A methionine at the end of a short helix in the target sits at the heart of this site, and several of the binder's residues gather around it. The target is the large ribosomal subunit protein uL29 from an unclassified member of Candidatus Omnitrophota. The binder is a nanobody, a single antibody domain that reaches its target mainly through three loops, CDR1, CDR2 and CDR3. Structures and outcomes alike are computed here, not measured, so whether any of these designs really binds is unknown.

Target sequence: MKAHQLRMLSKEELRNRLRELKKEIMELNFQKKTAKVEKPHLFKEKRREVARILTILKEKENEKD

Starting nanobody: QVQLQESGGGLVQAGGSLRLSCAASERPVDDFTMGWFRQAPGREREFLAQIRPRSDRTYYAESVKDRTTISRDNAKNTVYLEMNNLNADDTGIYFCAALEIPGGNVGLSTLYWGQGTQVTVSS

The two are predicted to dock like this:
């Protein structure tokens, strides 16, 4: 998800998306370990989305609930 | 789908206020997280404010929080942005956005955009 879309999410929705991304990254790492590396740019894109979510969550921590 | 039309832009005096409208068609605005963004020339689109579906909960970008209000009128199917104490840095194209999250599934979310309305702040 791009930053514009992520900024429209609630904290709870962002945490749920983060959980989903961690699962997807773990799946990609499993494929890498089996020598089935087919889409390395997807790994980079998901890591970037994790970083965006963490940044946005930090911005929202200054707001009550 | 939902169609969004912004209005209320134009030339505004520095120190003045603006009130933008975003009229939606085909779907109620109350079904979406509604938001406002803006884009100054040569810059990326910047988040300003959002209002939650079926709720009065709002969130604002820190840079505009003290002078900005987002609101919703379900009877007119319209969302508003009010901003006070305008300055030249507020010049840009203002966009309405609607975020749909089917069944709370963020992975299926879709962001819809209006066409934008120009706001120019004169000194």

Numbers simply count along each chain as shown, not by an antibody numbering scheme. The methionine is the target's Met8. In the starting model, the binder's Thr33, Phe37, Gln50, Leu99 and Leu111 all pack against it. To one side, the binder's Arg52 forms a salt bridge with the target's Glu13, while Val106 lies against Met1, Leu9, Glu13 and Arg17. At another edge, the binder's Tyr59 rests on the target's Glu63. Each trial below changes the best design so far, and each answer can be guessed before reading on.

Q: Trial 1 makes one swap in the binder's CDR3, glycine 107 to alanine. What does one added methyl group do?

A: It comes out ahead in the prediction, and the swap is carried forward. Gly107 only grazes the target's Arg17 and Glu20, and Ala107 has no lasting contact with the target at all, so the contacts do not explain the gain. One possible reason is that alanine is less flexible than glycine, which may help the loop hold its shape.

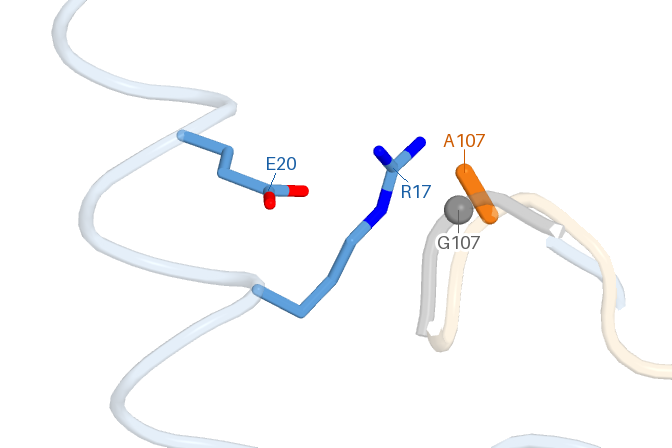
Close-up of glycine 107 to alanine, with the old side chain in gray, the new one in orange and the target's Arg17 and Glu20 in blue. Throughout, dashed lines are the polar contacts of just the one model drawn; the description keeps to bonds found in a majority of the models.

Q: Trial 2 makes two swaps in CDR3, valine 106 to glutamine and threonine 110 to asparagine. Does more polarity suit this loop?

A: The pair is predicted to destabilize the complex by a large margin, so the best design so far stays as it is. Val106 packs on the target's Met1, Leu9, Glu13 and Arg17, whereas Thr110 only brushes Gln5. The model gives no reliable placement for either new side chain. Glutamine is polar where valine was greasy, which probably suits the packing around Leu9 less well, but the two swaps came together and their shares of the loss cannot be separated.

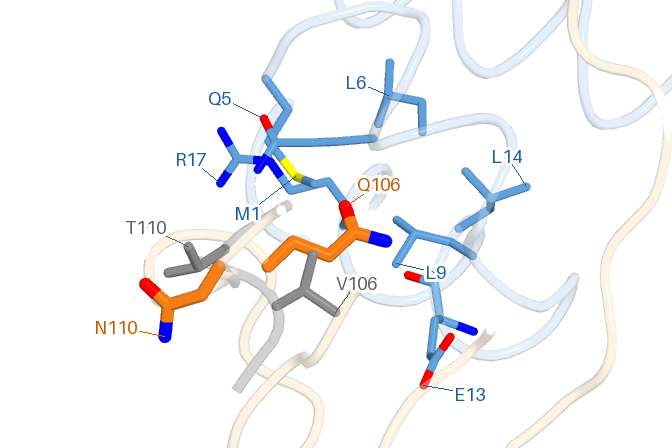
Close-up of valine 106 to glutamine and threonine 110 to asparagine, the variant laid onto the earlier design's pose, with the target's Met1, Gln5, Leu6, Leu9, Glu13, Leu14 and Arg17.

Q: Trial 3 joins a CDR1 swap, threonine 33 to tyrosine, with a CDR3 swap, serine 109 to histidine. Can this surface take two larger side chains?

A: Predicted affinity falls sharply, and neither swap is kept. Thr33 is a small residue packed on the target's Met8, and Ser109 uses its backbone to hydrogen-bond with Gln5. Neither replacement settles into a position that can be trusted. Both newcomers are much bulkier, so crowding is a fair guess, though the trial cannot say which of them does the harm.

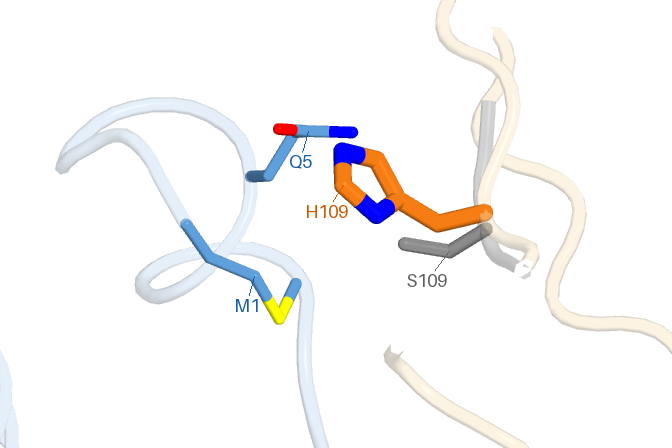
Close-up of serine 109 to histidine, the variant laid onto the earlier design's pose, with the target's Met1 and Gln5.

Q: Trial 4 changes two neighbors in CDR1, methionine 34 to arginine and glycine 35 to serine. How does the interface respond?

A: The double swap comes out behind in the prediction, and the best design so far is unchanged. Met34 and Gly35 both lie at the fringe of the target's Met8. Ser35 now packs on that methionine, but Arg34 finds no stable partner. Elsewhere the model gains a hydrogen bond from Tyr59 to the backbone of the target's Glu59, and Ala97 packs on Met8. Against that, it loses Gln50's hydrogen bond to the backbone of Arg7, Val106's packing on Arg17 and Ser109's backbone bond to Gln5. A long, charged arginine beside a greasy methionine may have disturbed the fit, but serine 35 could share the blame.

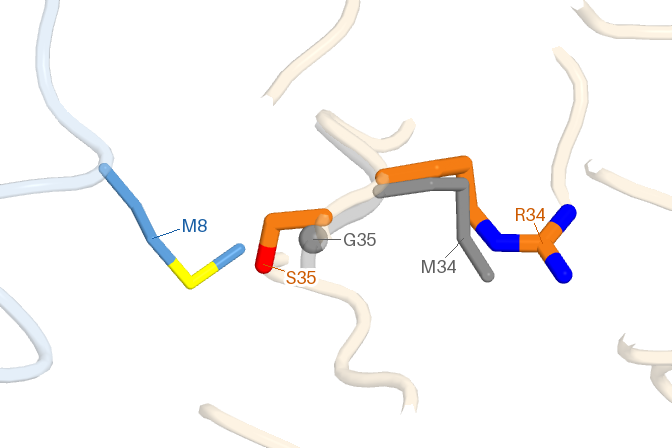
Close-up of glycine 35 to serine and methionine 34 to arginine, with the target's Met8.

Q: Trial 5 returns to CDR1 with a single swap, threonine 33 to aspartate. What happens when a small neutral residue becomes a small acid?

A: This swap is predicted to destabilize the complex strongly, and threonine stays. Thr33 packs on the target's Met8, and the model cannot place Asp33 with confidence. The likely reason is charge: an acid gains nothing from lying against methionine's uncharged side chain, and it gives up water to be there.

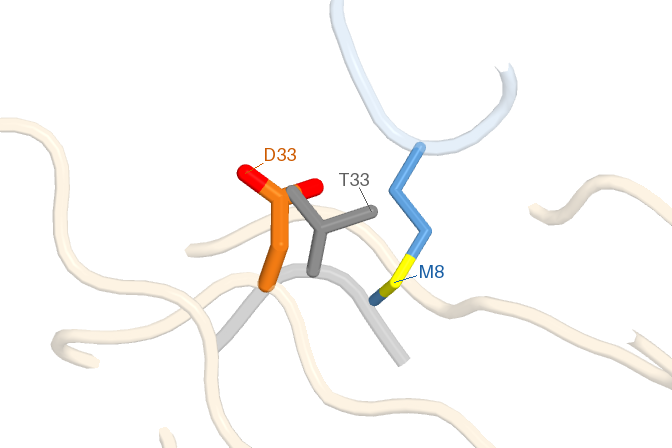
Close-up of threonine 33 to aspartate, with the target's Met8.

Q: Trial 6 turns to CDR2 and swaps arginine 52 to isoleucine. Can a greasy side chain stand in for a charged one?

A: Not in the prediction, where affinity falls by a large amount and arginine is retained. In the best design so far, Arg52 forms a salt bridge with the target's Glu13, hydrogen-bonds to the backbone of Met8 and packs on Ser10. Isoleucine can form neither the salt bridge nor the side-chain hydrogen bond, and its own position is uncertain. Losing the partner for Glu13's negative charge is the probable cause.

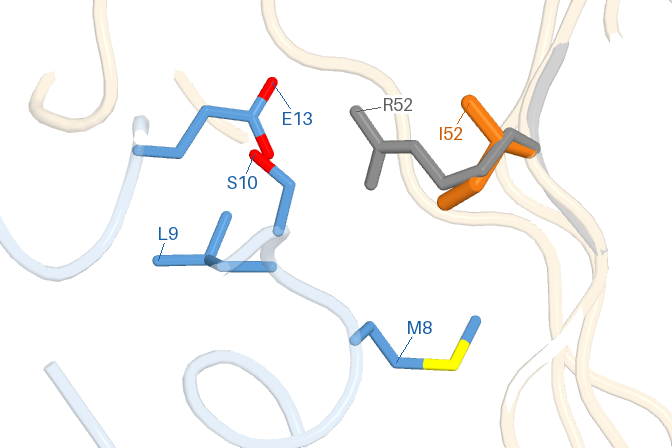
Close-up of arginine 52 to isoleucine, the variant laid onto the earlier design's pose, with the target's Met8, Leu9, Ser10 and Glu13.

Q: Trial 7 makes a conservative CDR1 swap, methionine 34 to leucine. Does the exact greasy side chain matter here?

A: Predicted affinity is essentially unchanged, so the swap is not carried forward. Met34 makes only a marginal contact with the target's Met8, and Leu34 does the same. The two side chains are alike in size and both are nonpolar, which fits the flat result.

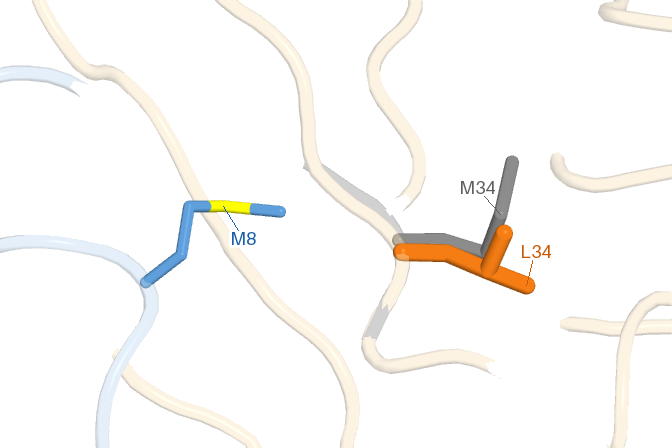
Close-up of methionine 34 to leucine, with the target's Met8.

Q: Trial 8 works at the edge of CDR2, swapping tyrosine 59 to lysine. The target is acidic nearby, so is a positive charge welcome?

A: The lysine design falls far behind in the prediction, and tyrosine stays. Tyr59 packs on the target's Lys60 and Glu63, and Lys59 has no dependable pose in the model. Lysine lacks the broad aromatic ring that covered those two residues, and a nearby acid does not seem to make up for it.

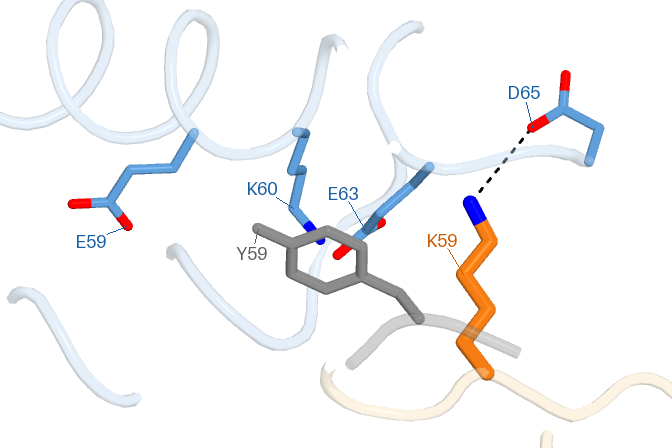
Close-up of tyrosine 59 to lysine, with the target's Glu59, Lys60, Glu63 and Asp65.

Q: Trial 9 swaps tyrosine 59 to valine. Is a smaller, purely greasy side chain enough at this position?

A: It is predicted to destabilize the complex, a clear loss though not among the largest, and the best design so far stands. Tyrosine's packing on the target's Lys60 and Glu63 is not replaced by anything the model shows with confidence. Valine is nonpolar but much smaller, so it probably covers less of this edge.

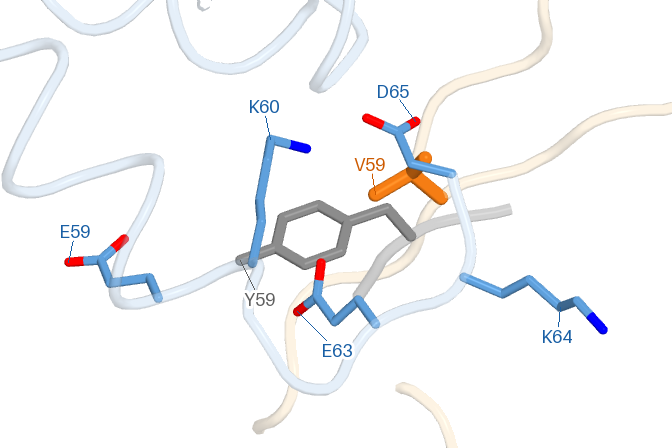
Close-up of tyrosine 59 to valine, with the target's Glu59, Lys60, Glu63, Lys64 and Asp65.

Q: Trial 10 swaps tyrosine 59 to glutamate. With lysines close by on the target, does a negative charge do the job?

A: Here too the variant comes out behind in the prediction, by a plain margin, and it is set aside. The tyrosine it replaces packs on Lys60 and Glu63, and Glu59 on the binder cannot be placed reliably. The acid might attract Lys60, but it would also repel Glu63, and it brings no ring to lay across them.

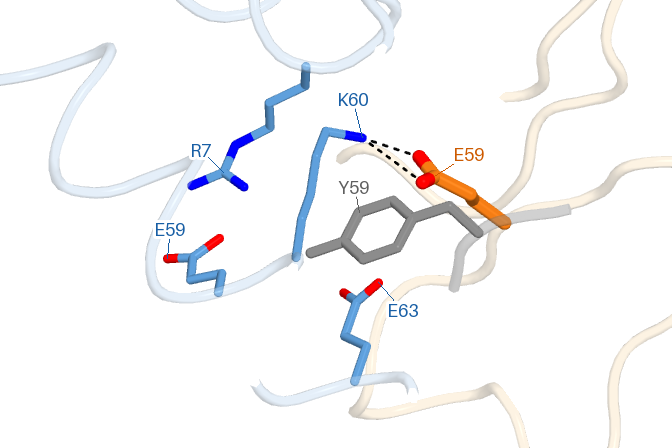
Close-up of tyrosine 59 to glutamate, with the target's Arg7, Glu59, Lys60 and Glu63.

Q: Trial 11 swaps tyrosine 59 to alanine, trimming the side chain to a single methyl group. How much depends on the ring?

A: A great deal, it seems: predicted affinity drops heavily, and tyrosine is kept. The packing on the target's Lys60 and Glu63 has no clear successor in the model. Alanine adds no charge that could clash, so the loss points to the missing bulk of tyrosine itself.

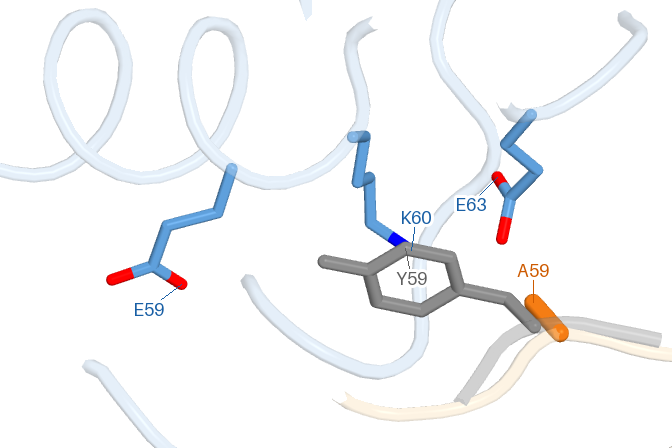
Close-up of tyrosine 59 to alanine, with the target's Glu59, Lys60 and Glu63.

Q: Trial 12 pairs a CDR1 swap, aspartate 30 to arginine, with a CDR3 swap, leucine 111 to phenylalanine. What does the pair do?

A: Together they are predicted to stabilize the complex, and both go into the new best design so far. Residue 30 has no steady contact with the target before or after. Leu111 packs on the target's His4, Gln5 and Met8, while Phe111 packs on Met1, Gln5 and Met8, and the binder's Phe47 now reaches His4. The change has costs: Val106 lets go of Met1 and Leu9, and Ser109 loses its backbone bond to Gln5. A larger aromatic side chain against two methionines is a plausible source of the gain, but this trial alone cannot separate it from the charge change at 30.

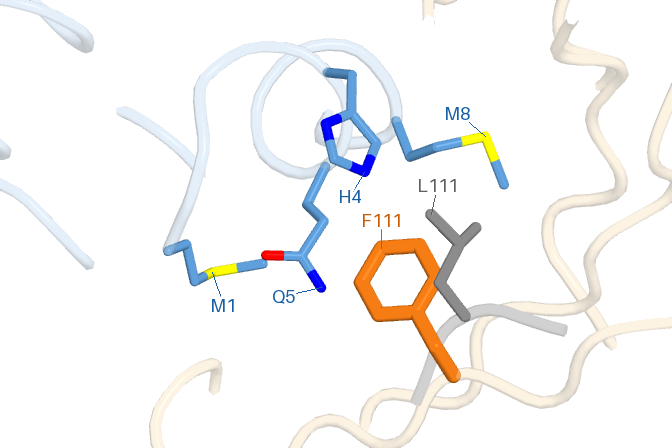
Close-up of leucine 111 to phenylalanine, with the target's Met1, His4, Gln5 and Met8.

Q: Trial 13 swaps tyrosine 59 to arginine. Arginine is long and can pair with an acid, so is that enough?

A: The design comes out far behind in the prediction, and tyrosine remains. The new contacts look attractive: Arg59 packs on the target's Glu63, forms a salt bridge with it and hydrogen-bonds to the backbone of Arg7. Yet it also sits close to the like-charged Lys60. Meanwhile Phe47 loses its packing on His4, and Gln50 and Arg52 lose their hydrogen bonds to the backbone of Met8. The new salt bridge apparently does not repay the loss of the ring and of these central contacts.

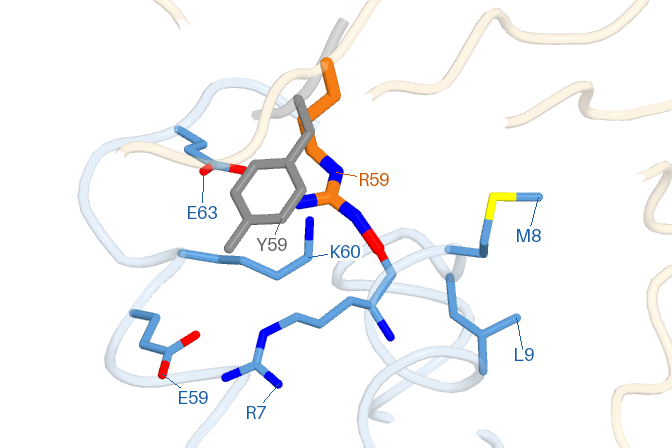
Close-up of tyrosine 59 to arginine, with the target's Arg7, Met8, Leu9, Glu59, Lys60 and Glu63.

Q: Trial 14 swaps threonine 33 to glutamate in CDR1. Does a longer acid find a better place?

A: No, the swap is predicted to destabilize the complex greatly, and threonine stays. Thr33's packing on the target's Met8 disappears, and Glu33 ends up near Glu13, another negative charge. The binder's Arg52 loses its salt bridge with Glu13, and both Arg52 and Gln50 lose their hydrogen bonds to the backbone of Met8. Repulsion between the two acids is the likely trouble.

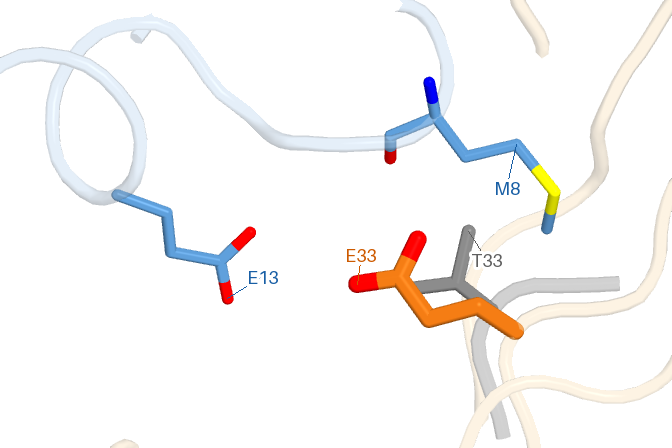
Close-up of threonine 33 to glutamate, with the target's Met8 and Glu13.

Q: Trial 15 swaps phenylalanine 111 back to leucine while arginine 30 stays in place. What does this reveal about position 111?

A: Predicted affinity falls, so phenylalanine is kept. Leu111 regains His4, Val106 again packs on Met1 and Leu9, and Ser109 recovers its backbone bond to Gln5. In exchange, Phe111's contact with Met1 goes, Arg45 and Phe47 lose His4, and Phe47 also leaves Met8. With residue 30 held constant, the result isolates a benefit from phenylalanine, probably through its larger aromatic surface. What arginine 30 does by itself remains untested.

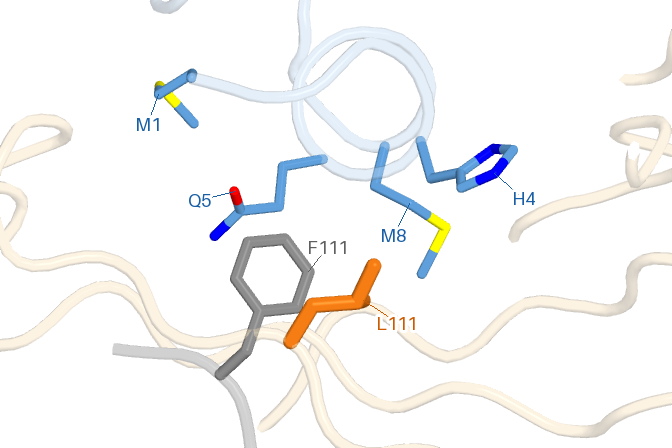
Close-up of phenylalanine 111 to leucine, with the target's Met1, His4, Gln5 and Met8.

Q: Trial 16 swaps asparagine 105 to isoleucine in CDR3. Does a greasy residue help at the rim of the site?

A: It comes out far ahead in the prediction and becomes the new best design so far. Residue 105 merely skims the target's Glu20 both before and after, so its direct contact does not account for the gain. The visible difference is next door, where Val106 gains a backbone hydrogen bond to Glu20. Isoleucine may favor a loop shape that allows this, but the contacts explain only part of so large an effect.

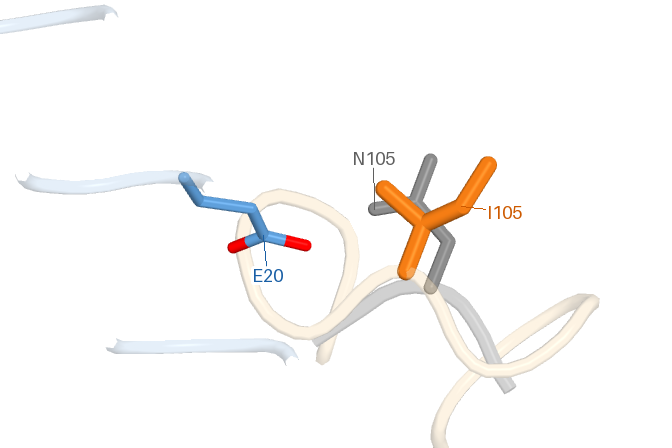
Close-up of asparagine 105 to isoleucine, with the target's Glu20.

The last trial's design is the overall best, and it is predicted to be far ahead of the start. It carries arginine 30, isoleucine 105, alanine 107 and phenylalanine 111.

Final nanobody: QVQLQESGGGLVQAGGSLRLSCAASERPVRDFTMGWFRQAPGREREFLAQIRPRSDRTYYAESVKDRTTISRDNAKNTVYLEMNNLNADDTGIYFCAALEIPGGIVALSTFYWGQGTQVTVSS

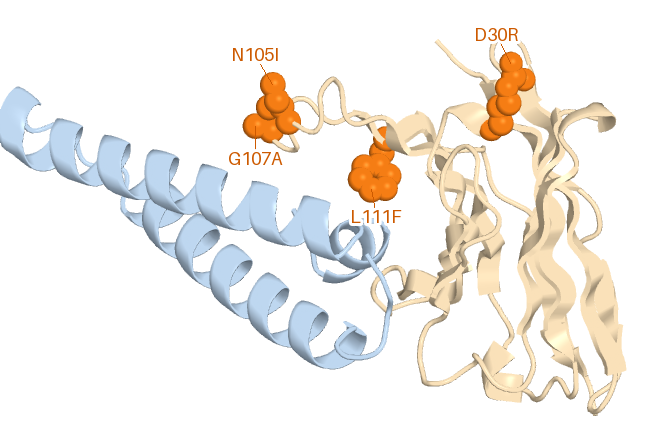
The whole final complex, with the target in pale blue, the binder in pale orange and the side chains that differ from the start as orange spheres.

Q: What, then, does this target want from a binder?

A: The predictions favor a greasy center around the target's Met8, framed by a few well-placed polar contacts. Position 111 is best served by phenylalanine, which packs on Met1, Gln5 and Met8. Position 33 should stay small and uncharged: both acids there are predicted to be costly, while tyrosine was tried only alongside another swap. Position 34 tolerates leucine as well as methionine, and arginine there remains doubtful because it was tested with a second change.

Arginine 52 is worth keeping for its salt bridge with Glu13; isoleucine cannot replace it. Tyrosine 59 should also stay, since lysine, arginine, glutamate, valine and alanine all fall behind. Its broad ring over Lys60 and Glu63 seems to matter more than any charge placed there.

In CDR3, valine 106 packs on Leu9, Glu13 and Arg17 in the final model, and its backbone bonds to Glu20. Keeping it greasy is sensible, though the glutamine evidence is clouded by a partner swap. Isoleucine 105 and alanine 107 are favored even though their side chains explain little by direct contact, a reminder that a loop residue may help by shaping its neighbors. Above all, avoid acids beside Met8 and Glu13, and do not trade an established aromatic contact for a new salt bridge on the strength of charge alone.